# Reshaping a minibinder against a DUF3224 protein

A tryptophan on a strand of the target meets the binder in two ways: its backbone pairs with a binder strand, and the start of a binder helix rests against it. The target is a DUF3224 domain-containing protein from the Terrabacteria group, and its partner is an 84-residue minibinder.

Target sequence: MTTTHATGTVASTSWEEAEYSEAEGHAKLTQAHVTNRYQGEIEGDGTLEYLMAYENDEHATFIGMERITGRLGGRSGSFVLQHHGTYHDGIVTGAWSVVSGSGRGELLQLSGAGGYRWEGRADGTMPFTLDYSLDEPA

Starting binder: RPGRLALPLPVLARKLVRRLARRFRRRHGLKDARIAYHIRIKPVENEDGVVYVVSVELRPRDGDEPSADFYFVLDADELLRFAR

The two are predicted to dock like this:
Amino acid sequence: MTTTHATGTVASTSWEEAEYSEAEGHAKLTQAHVTNRYQGEIEGDGTLEYLMAYENDEHATFIGMERITGRLGGRSGSFVLQHHGTYHDGIVTGAWSVVSGSGRGELLQLSGAGGYRWEGRADGTMPFTLDYSLDEPA
Amino acid sequence: RPGRLALPLPVLARKLVRRLARRFRRRHGLKDARIAYHIRIKPVENEDGVVYVVSVELRPRDGDEPSADFYFVLDADELLRFAR
Repeated sequence: MTTTHATGTVASTSWEEAEYSEAEGHAKLTQAHVTNRYQGEIEGDGTLEYLMAYENDEHATFIGMERITGRLGGRSGSFVLQHHGTYHDGIVTGAWSVVSGSGRGELLQLSGAGGYRWEGRADGTMPFTLDYSLDEPA
Repeated sequence: RPGRLALPLPVLARKLVRRLARRFRRRHGLKDARIAYHIRIKPVENEDGVVYVVSVELRPRDGDEPSADFYFVLDADELLRFAR
């Protein structure tokens, strides 16, 4: 049972968002189709679907599912991250966990959790963490 | 780069929609109308660096008209100025 701490940065390489709820007088709900590029101890690309709920233009809550394909700690494969978090006055805060059983390639036994936060980093990237294990009980 | 903020795409998307919706309301006399939108932003490398391809569709939530479609190809400085 070995937990490894991975760090790096992520930047979106496309963002497509549209409202999917038309209920007047209710919170704005959108779906965002997002692609990401990971650098650091995750190296690769992600395809992410968010569902966003806006209290107002500056405050939102989101959930999402992202498939990442590439390398984690030098191991090749893919896995799915389940996201949840907030956008609040220009600050993005997210938490994520590896979806059970989603690992492929060299990542079959992958489990883990972590998150990301952006507070005005000048290059438009978000630092992330992932504390992960490749234990065999799956 | 120092002393200048680059905004992540979700932040840029929010700022663009807000500004374009305000402009759309004013142009069409839609005071206080709720505006539905579809936005796409993609950075693209070319010979001169990175540009942002942006498309935005706007319309009133309670109808199909009026509507507006915007298509921009802007560098980072232009995009940030536009999104202010």

That tryptophan is the target's W15. Another, W118, lies against the binder's loop leading into the helix. All structures here are predicted, and each outcome comes from scoring a modelled interface, with nothing measured. Every round changes the reference, meaning the best binder so far.

## Round 1: R14->Y + R34->T

R14->Y + R34->T gives a poorer predicted binder. In the reference, helix residue R14 lies against the target's Y54 and Y87, while loop residue R34 hydrogen-bonds to the backbone of target H26. The variant cannot be placed with confidence, so its contacts are uncertain, and either change could be responsible.

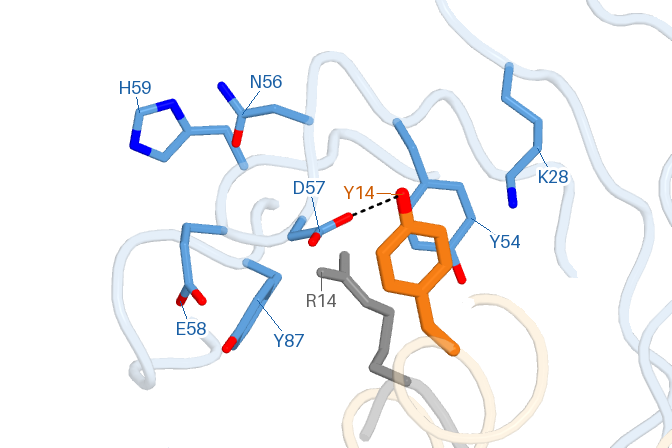
R14->Y near target Y54, D57 and Y87, with the old side chain gray, the new one orange and target residues blue. The close-ups each come from a single predicted structure, whose polar contacts are dashed; the text follows the consensus of the predictions, so the two can differ.

## Round 2: R40->P

R40->P scores far below the reference. R40 sits in the binder's pairing strand and forms a salt bridge with target E16. The variant has no reliable pose, but proline lacks an amide hydrogen and restricts the backbone, so it probably distorts the strand as well as removing the charge.

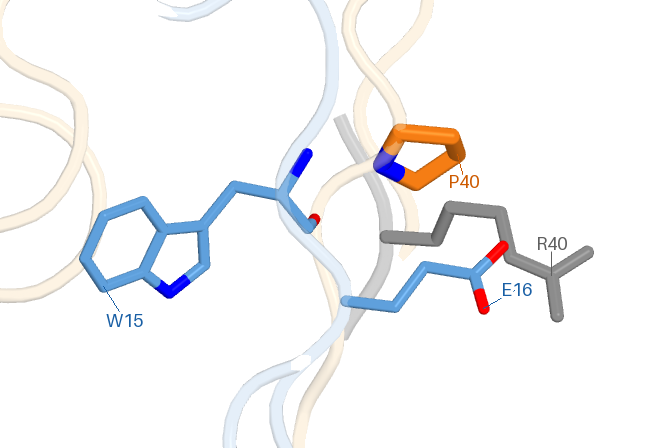
R40->P beside target W15 and E16.

## Round 3: K42->N

K42->N is predicted to be harmless. The strand lysine rests against target S14, whereas asparagine only grazes T13 and S14, and binder R61 gains a salt bridge to target E22. The lysine's packing appears dispensable, but a tie leaves the reference unchanged.

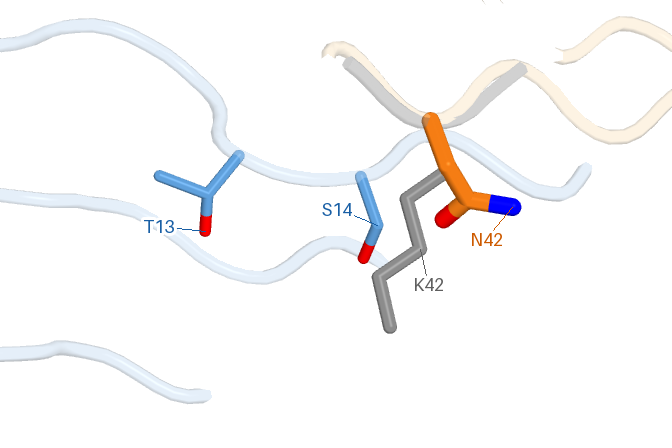
K42->N beside target T13 and S14.

## Round 4: R18->Q

R18->Q scores about level with the reference. The helix arginine's salt bridge to target E58 becomes a hydrogen bond, and glutamine also contacts target D57. A neutral polar group seems sufficient beside this acidic loop.

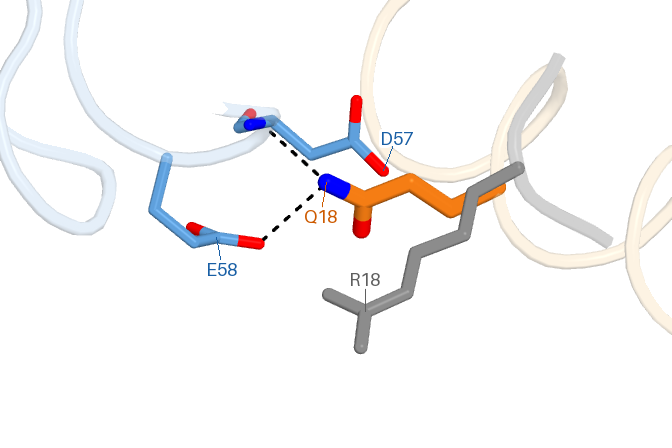
R18->Q with target D57 and E58.

## Round 5: A6->T

A6->T makes little difference in silico. This loop position trades a backbone hydrogen bond to target A122 for one to G124, and its packing shifts from D123 to A122. The two arrangements may be worth about the same.

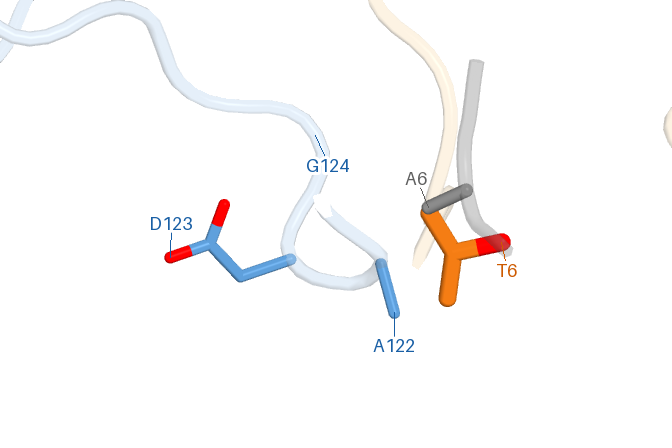
A6->T near target A122, D123 and G124.

## Round 6: P8->K + L9->I

P8->K + L9->I underperforms in silico. Binder P8 normally touches target W118, while L9, in the helix, covers target S12, S14 and W15. No trustworthy pose emerges for the variant. Losing proline's rigidity or putting a beta-branched residue in the helix could each hurt, and this round cannot separate them.

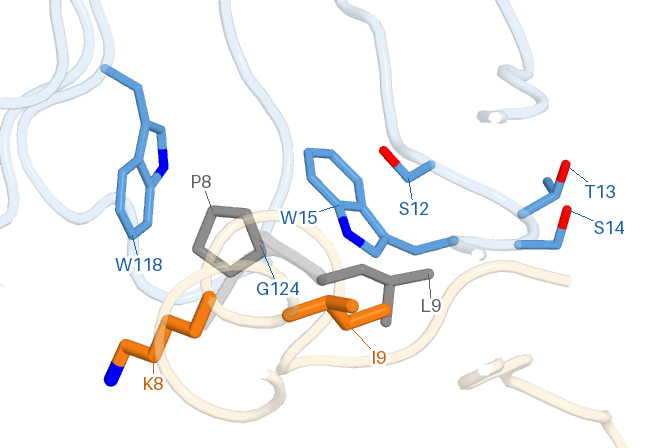
P8->K + L9->I among target S12, S14, W15 and W118.

## Round 7: L5->I

With L5->I, predicted binding stays about the same. Leucine only brushes target A122, and isoleucine only brushes G124, suggesting a peripheral loop position. Elsewhere, binder R61 loses its salt bridge to target E19, and binder D62 moves away from the like-charged target E24.

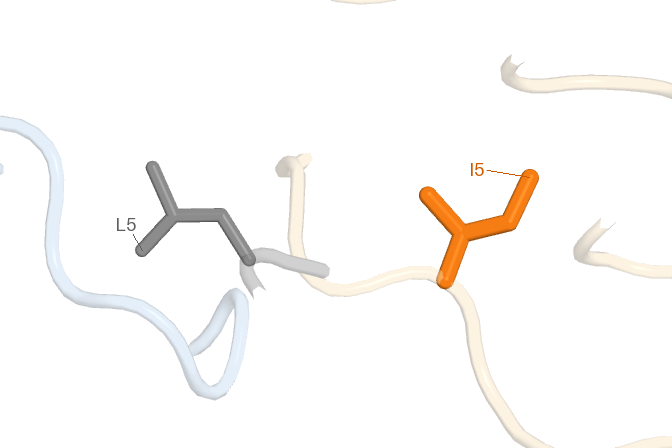
L5->I, with the old binder laid onto the new pose and no target residue near enough to draw.

## Round 8: I39->V

I39->V is a better predicted binder and becomes the reference. Both residues contact target E17 and pair with its backbone, so the local contacts do not explain the gain. Valine may simply fit the strand more comfortably. Binder D62 also leaves the vicinity of target E24, but that happens in round 7 without a net benefit.

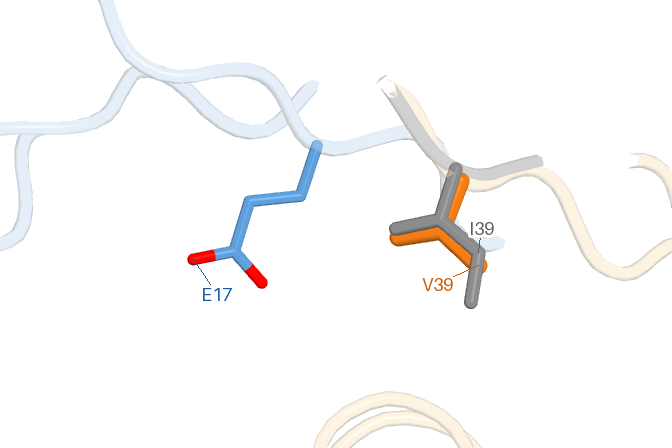
I39->V beside target E17.

## Round 9: L7->Q

L7->Q is predicted to be harmful. This loop residue touches target W118 before and after the change. A polar amide is probably a poorer partner for the indole ring than leucine's hydrocarbon, so keeping a contact need not preserve its value.

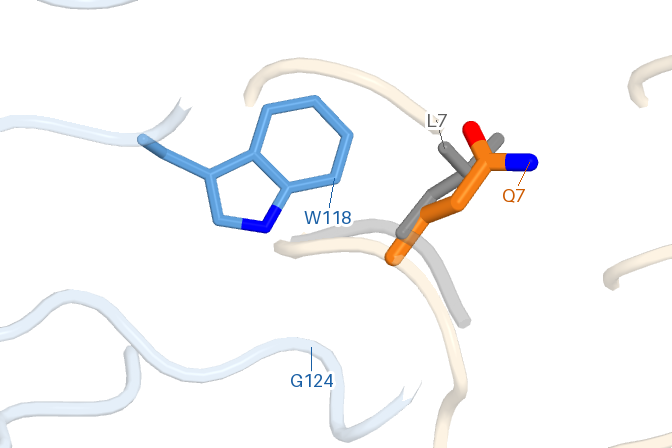
L7->Q near target W118 and G124.

## Round 10: P10->M

P10->M outperforms the reference in silico and is carried forward. Near the start of the helix, proline reaches only target W15. Methionine keeps that contact and extends to the target's Y50, F62, Y87 and V92, while binder P8 picks up target M126. The long, flexible side chain plausibly fills a largely aromatic pocket that proline leaves open.

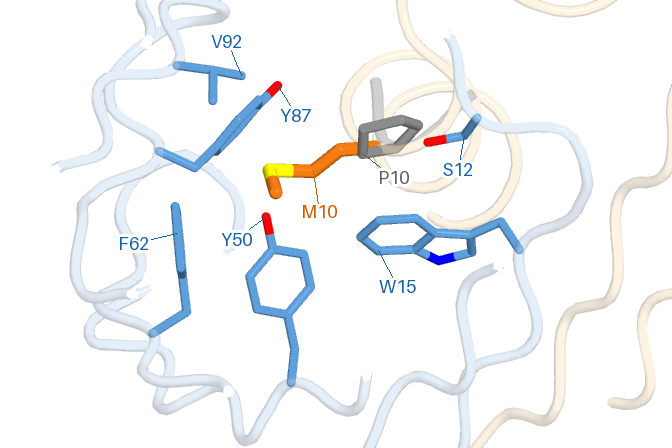
P10->M among target W15, Y50, F62, Y87 and V92.

## Round 11: L7->D

L7->D scores below the reference. Aspartate still meets target W118, but pressing a carboxylate against the ring likely costs it favorable contacts with water. Together with the glutamine result, this suggests that position 7 needs a nonpolar side chain.

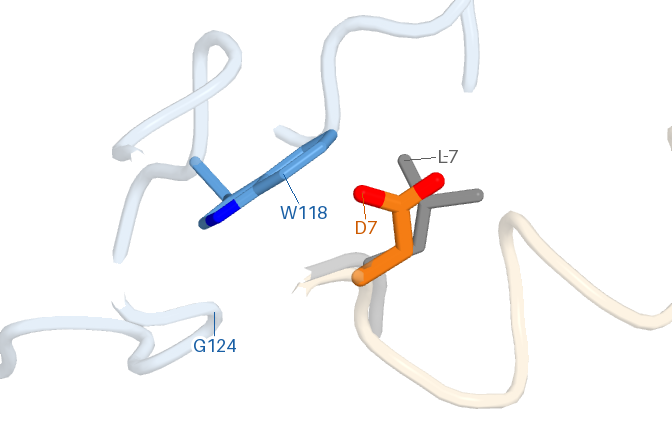
L7->D near target W118 and G124.

## Round 12: V11->H + R14->M

V11->H + R14->M yields a poorer predicted binder. Histidine keeps valine's contacts with target Y87 and W118 and adds a hydrogen bond to Y87. Methionine stays against target Y54 and Y87 but gives up the salt bridge that R14 now makes with target D57. The lost charge or the bulkier, more polar residue at position 11 could account for the decline.

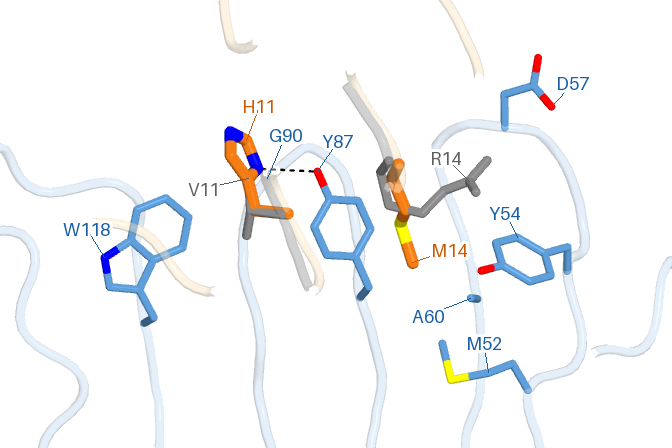
V11->H + R14->M with target Y54, D57, Y87 and W118.

## Round 13: A6->F + H38->Y

A6->F + H38->Y roughly ties with the reference in silico. Phenylalanine firms up a glancing loop contact, touching target A122 and bonding through its backbone to G124. On the strand, tyrosine reproduces histidine's hydrogen bond to target E16 and its packing with E16 and A18. Binder R40 loses its salt bridge to E16, so small gains and losses may cancel.

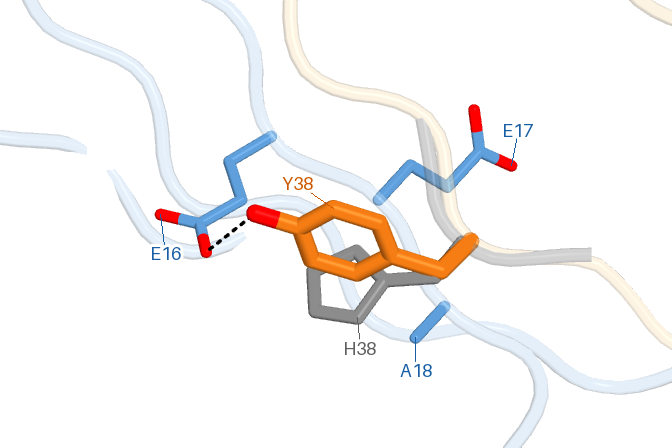
H38->Y beside target E16, E17 and A18.

## Round 14: A36->V + P43->E

A36->V + P43->E is predicted to be helpful, and both strand changes enter the reference. Position 36 remains at the fringe, near target E19. At position 43, glutamate keeps the contact with target T13, adds a backbone hydrogen bond to it and forms a salt bridge with target R37. Replacing proline frees an amide hydrogen, which may extend the strand pairing, although neither change is tested alone.

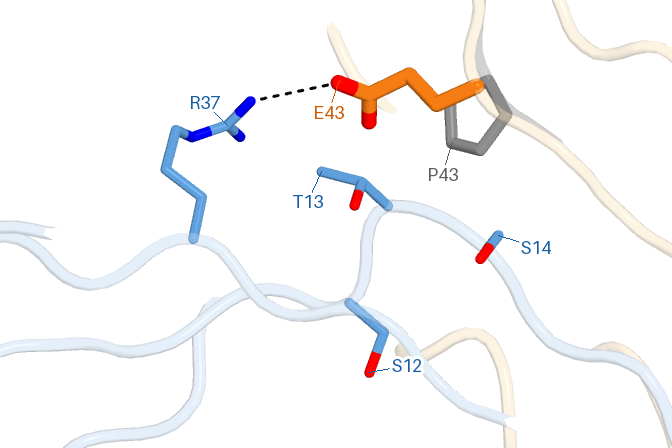
P43->E with target S12, T13, S14 and R37.

## Round 15: Y37->S

Y37->S is predicted to be harmless, and the reference stands. The binder's tyrosine hydrogen-bonds to target E17 and lies against E17 and E19, which serine hardly reaches. Despite its size, this strand side chain apparently contributes little overall.

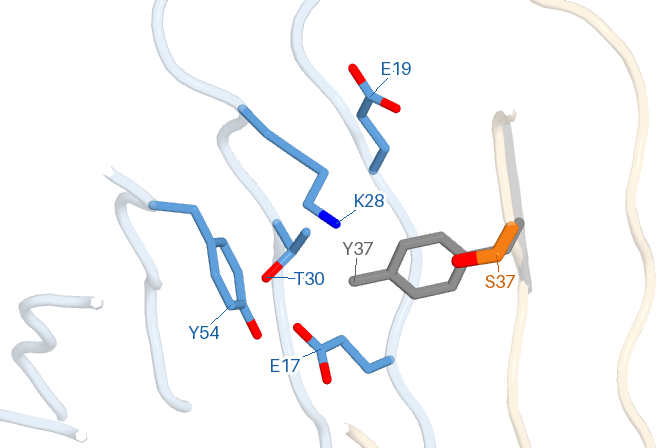
Binder Y37->S near target E17, E19 and K28.

## Round 16: P8->V + R14->Y

P8->V + R14->Y is a far poorer predicted binder. Valine retains target W118 but loses M126. Tyrosine still meets target Y54 and Y87 and bonds to the backbone of N56 and D57, yet lacks arginine's current salt bridge to E17 and hydrogen bond to Y54. Binder L7 also parts from target W118, and binder M10 from Y87, suggesting a disturbed hydrophobic cluster. Neither change can be blamed alone.

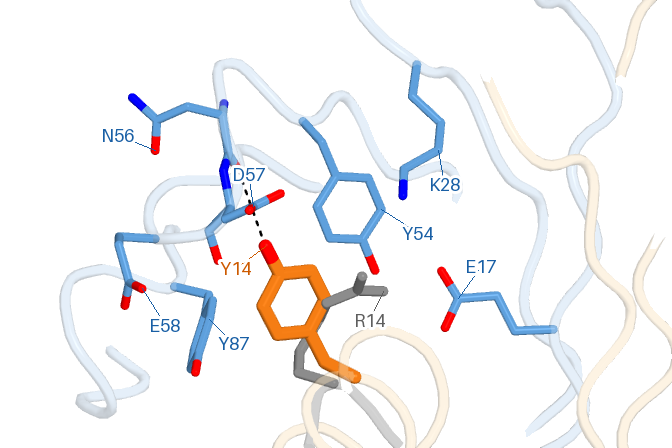
R14->Y among target E17, Y54, N56, D57 and Y87.

## Round 17: R18->M

R18->M scores on a par with the reference and is not kept. Methionine replaces the salt bridge to target E58 with packing against D57 and E58, again suggesting that charge is optional here. Binder E43 also loses its bridge to target R37, so that pair may not be essential either.

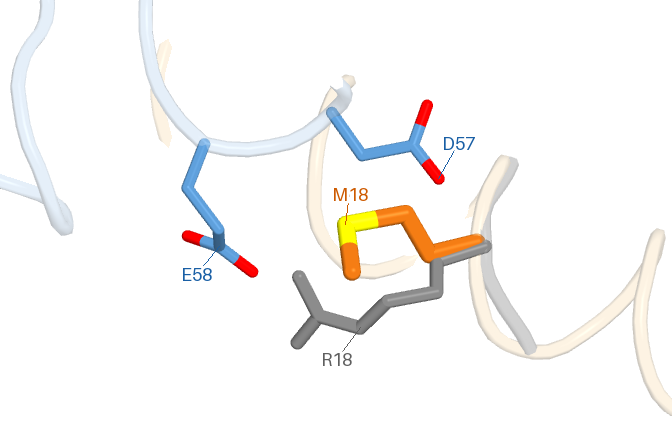
R18->M beside target D57 and E58.

## The resulting design and what the target favors

The best design comes from round 14 and carries P10->M + A36->V + I39->V + P43->E. It is a far better predicted binder than the start, with a confidently modelled interface.

Final binder: RPGRLALPLMVLARKLVRRLARRFRRRHGLKDARIVYHVRIKEVENEDGVVYVVSVELRPRDGDEPSADFYFVLDADELLRFAR

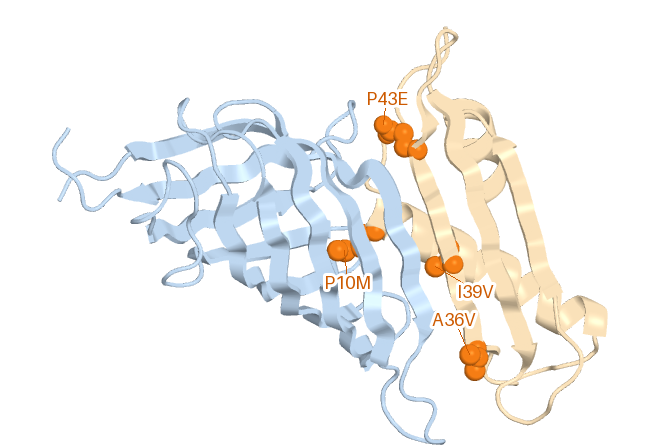
The final complex, with the target pale blue, the binder pale orange and side chains that differ from the start as orange spheres.

The predictions favor a nonpolar run at binder positions 7 to 11, covering the target's W15 and W118. Leucine suits position 7, where polar or acidic replacements score lower, and methionine at 10 reaches the aromatic pocket beside W15. P8, L9, V11 and R14 are best retained, although they are only ever changed in pairs. Arginine at 14 offers both packing against tyrosines and a charge for nearby acidic residues.

The predictions also favor an uninterrupted binder strand along target T13 to E17, paired through positions 39, 41 and 43. Valine is preferred to isoleucine at 39, glutamate probably to proline at 43, and proline should be avoided at 40. Binder positions 5, 6, 18, 37, 38 and 42 tolerate the replacements tried, with no predicted gain.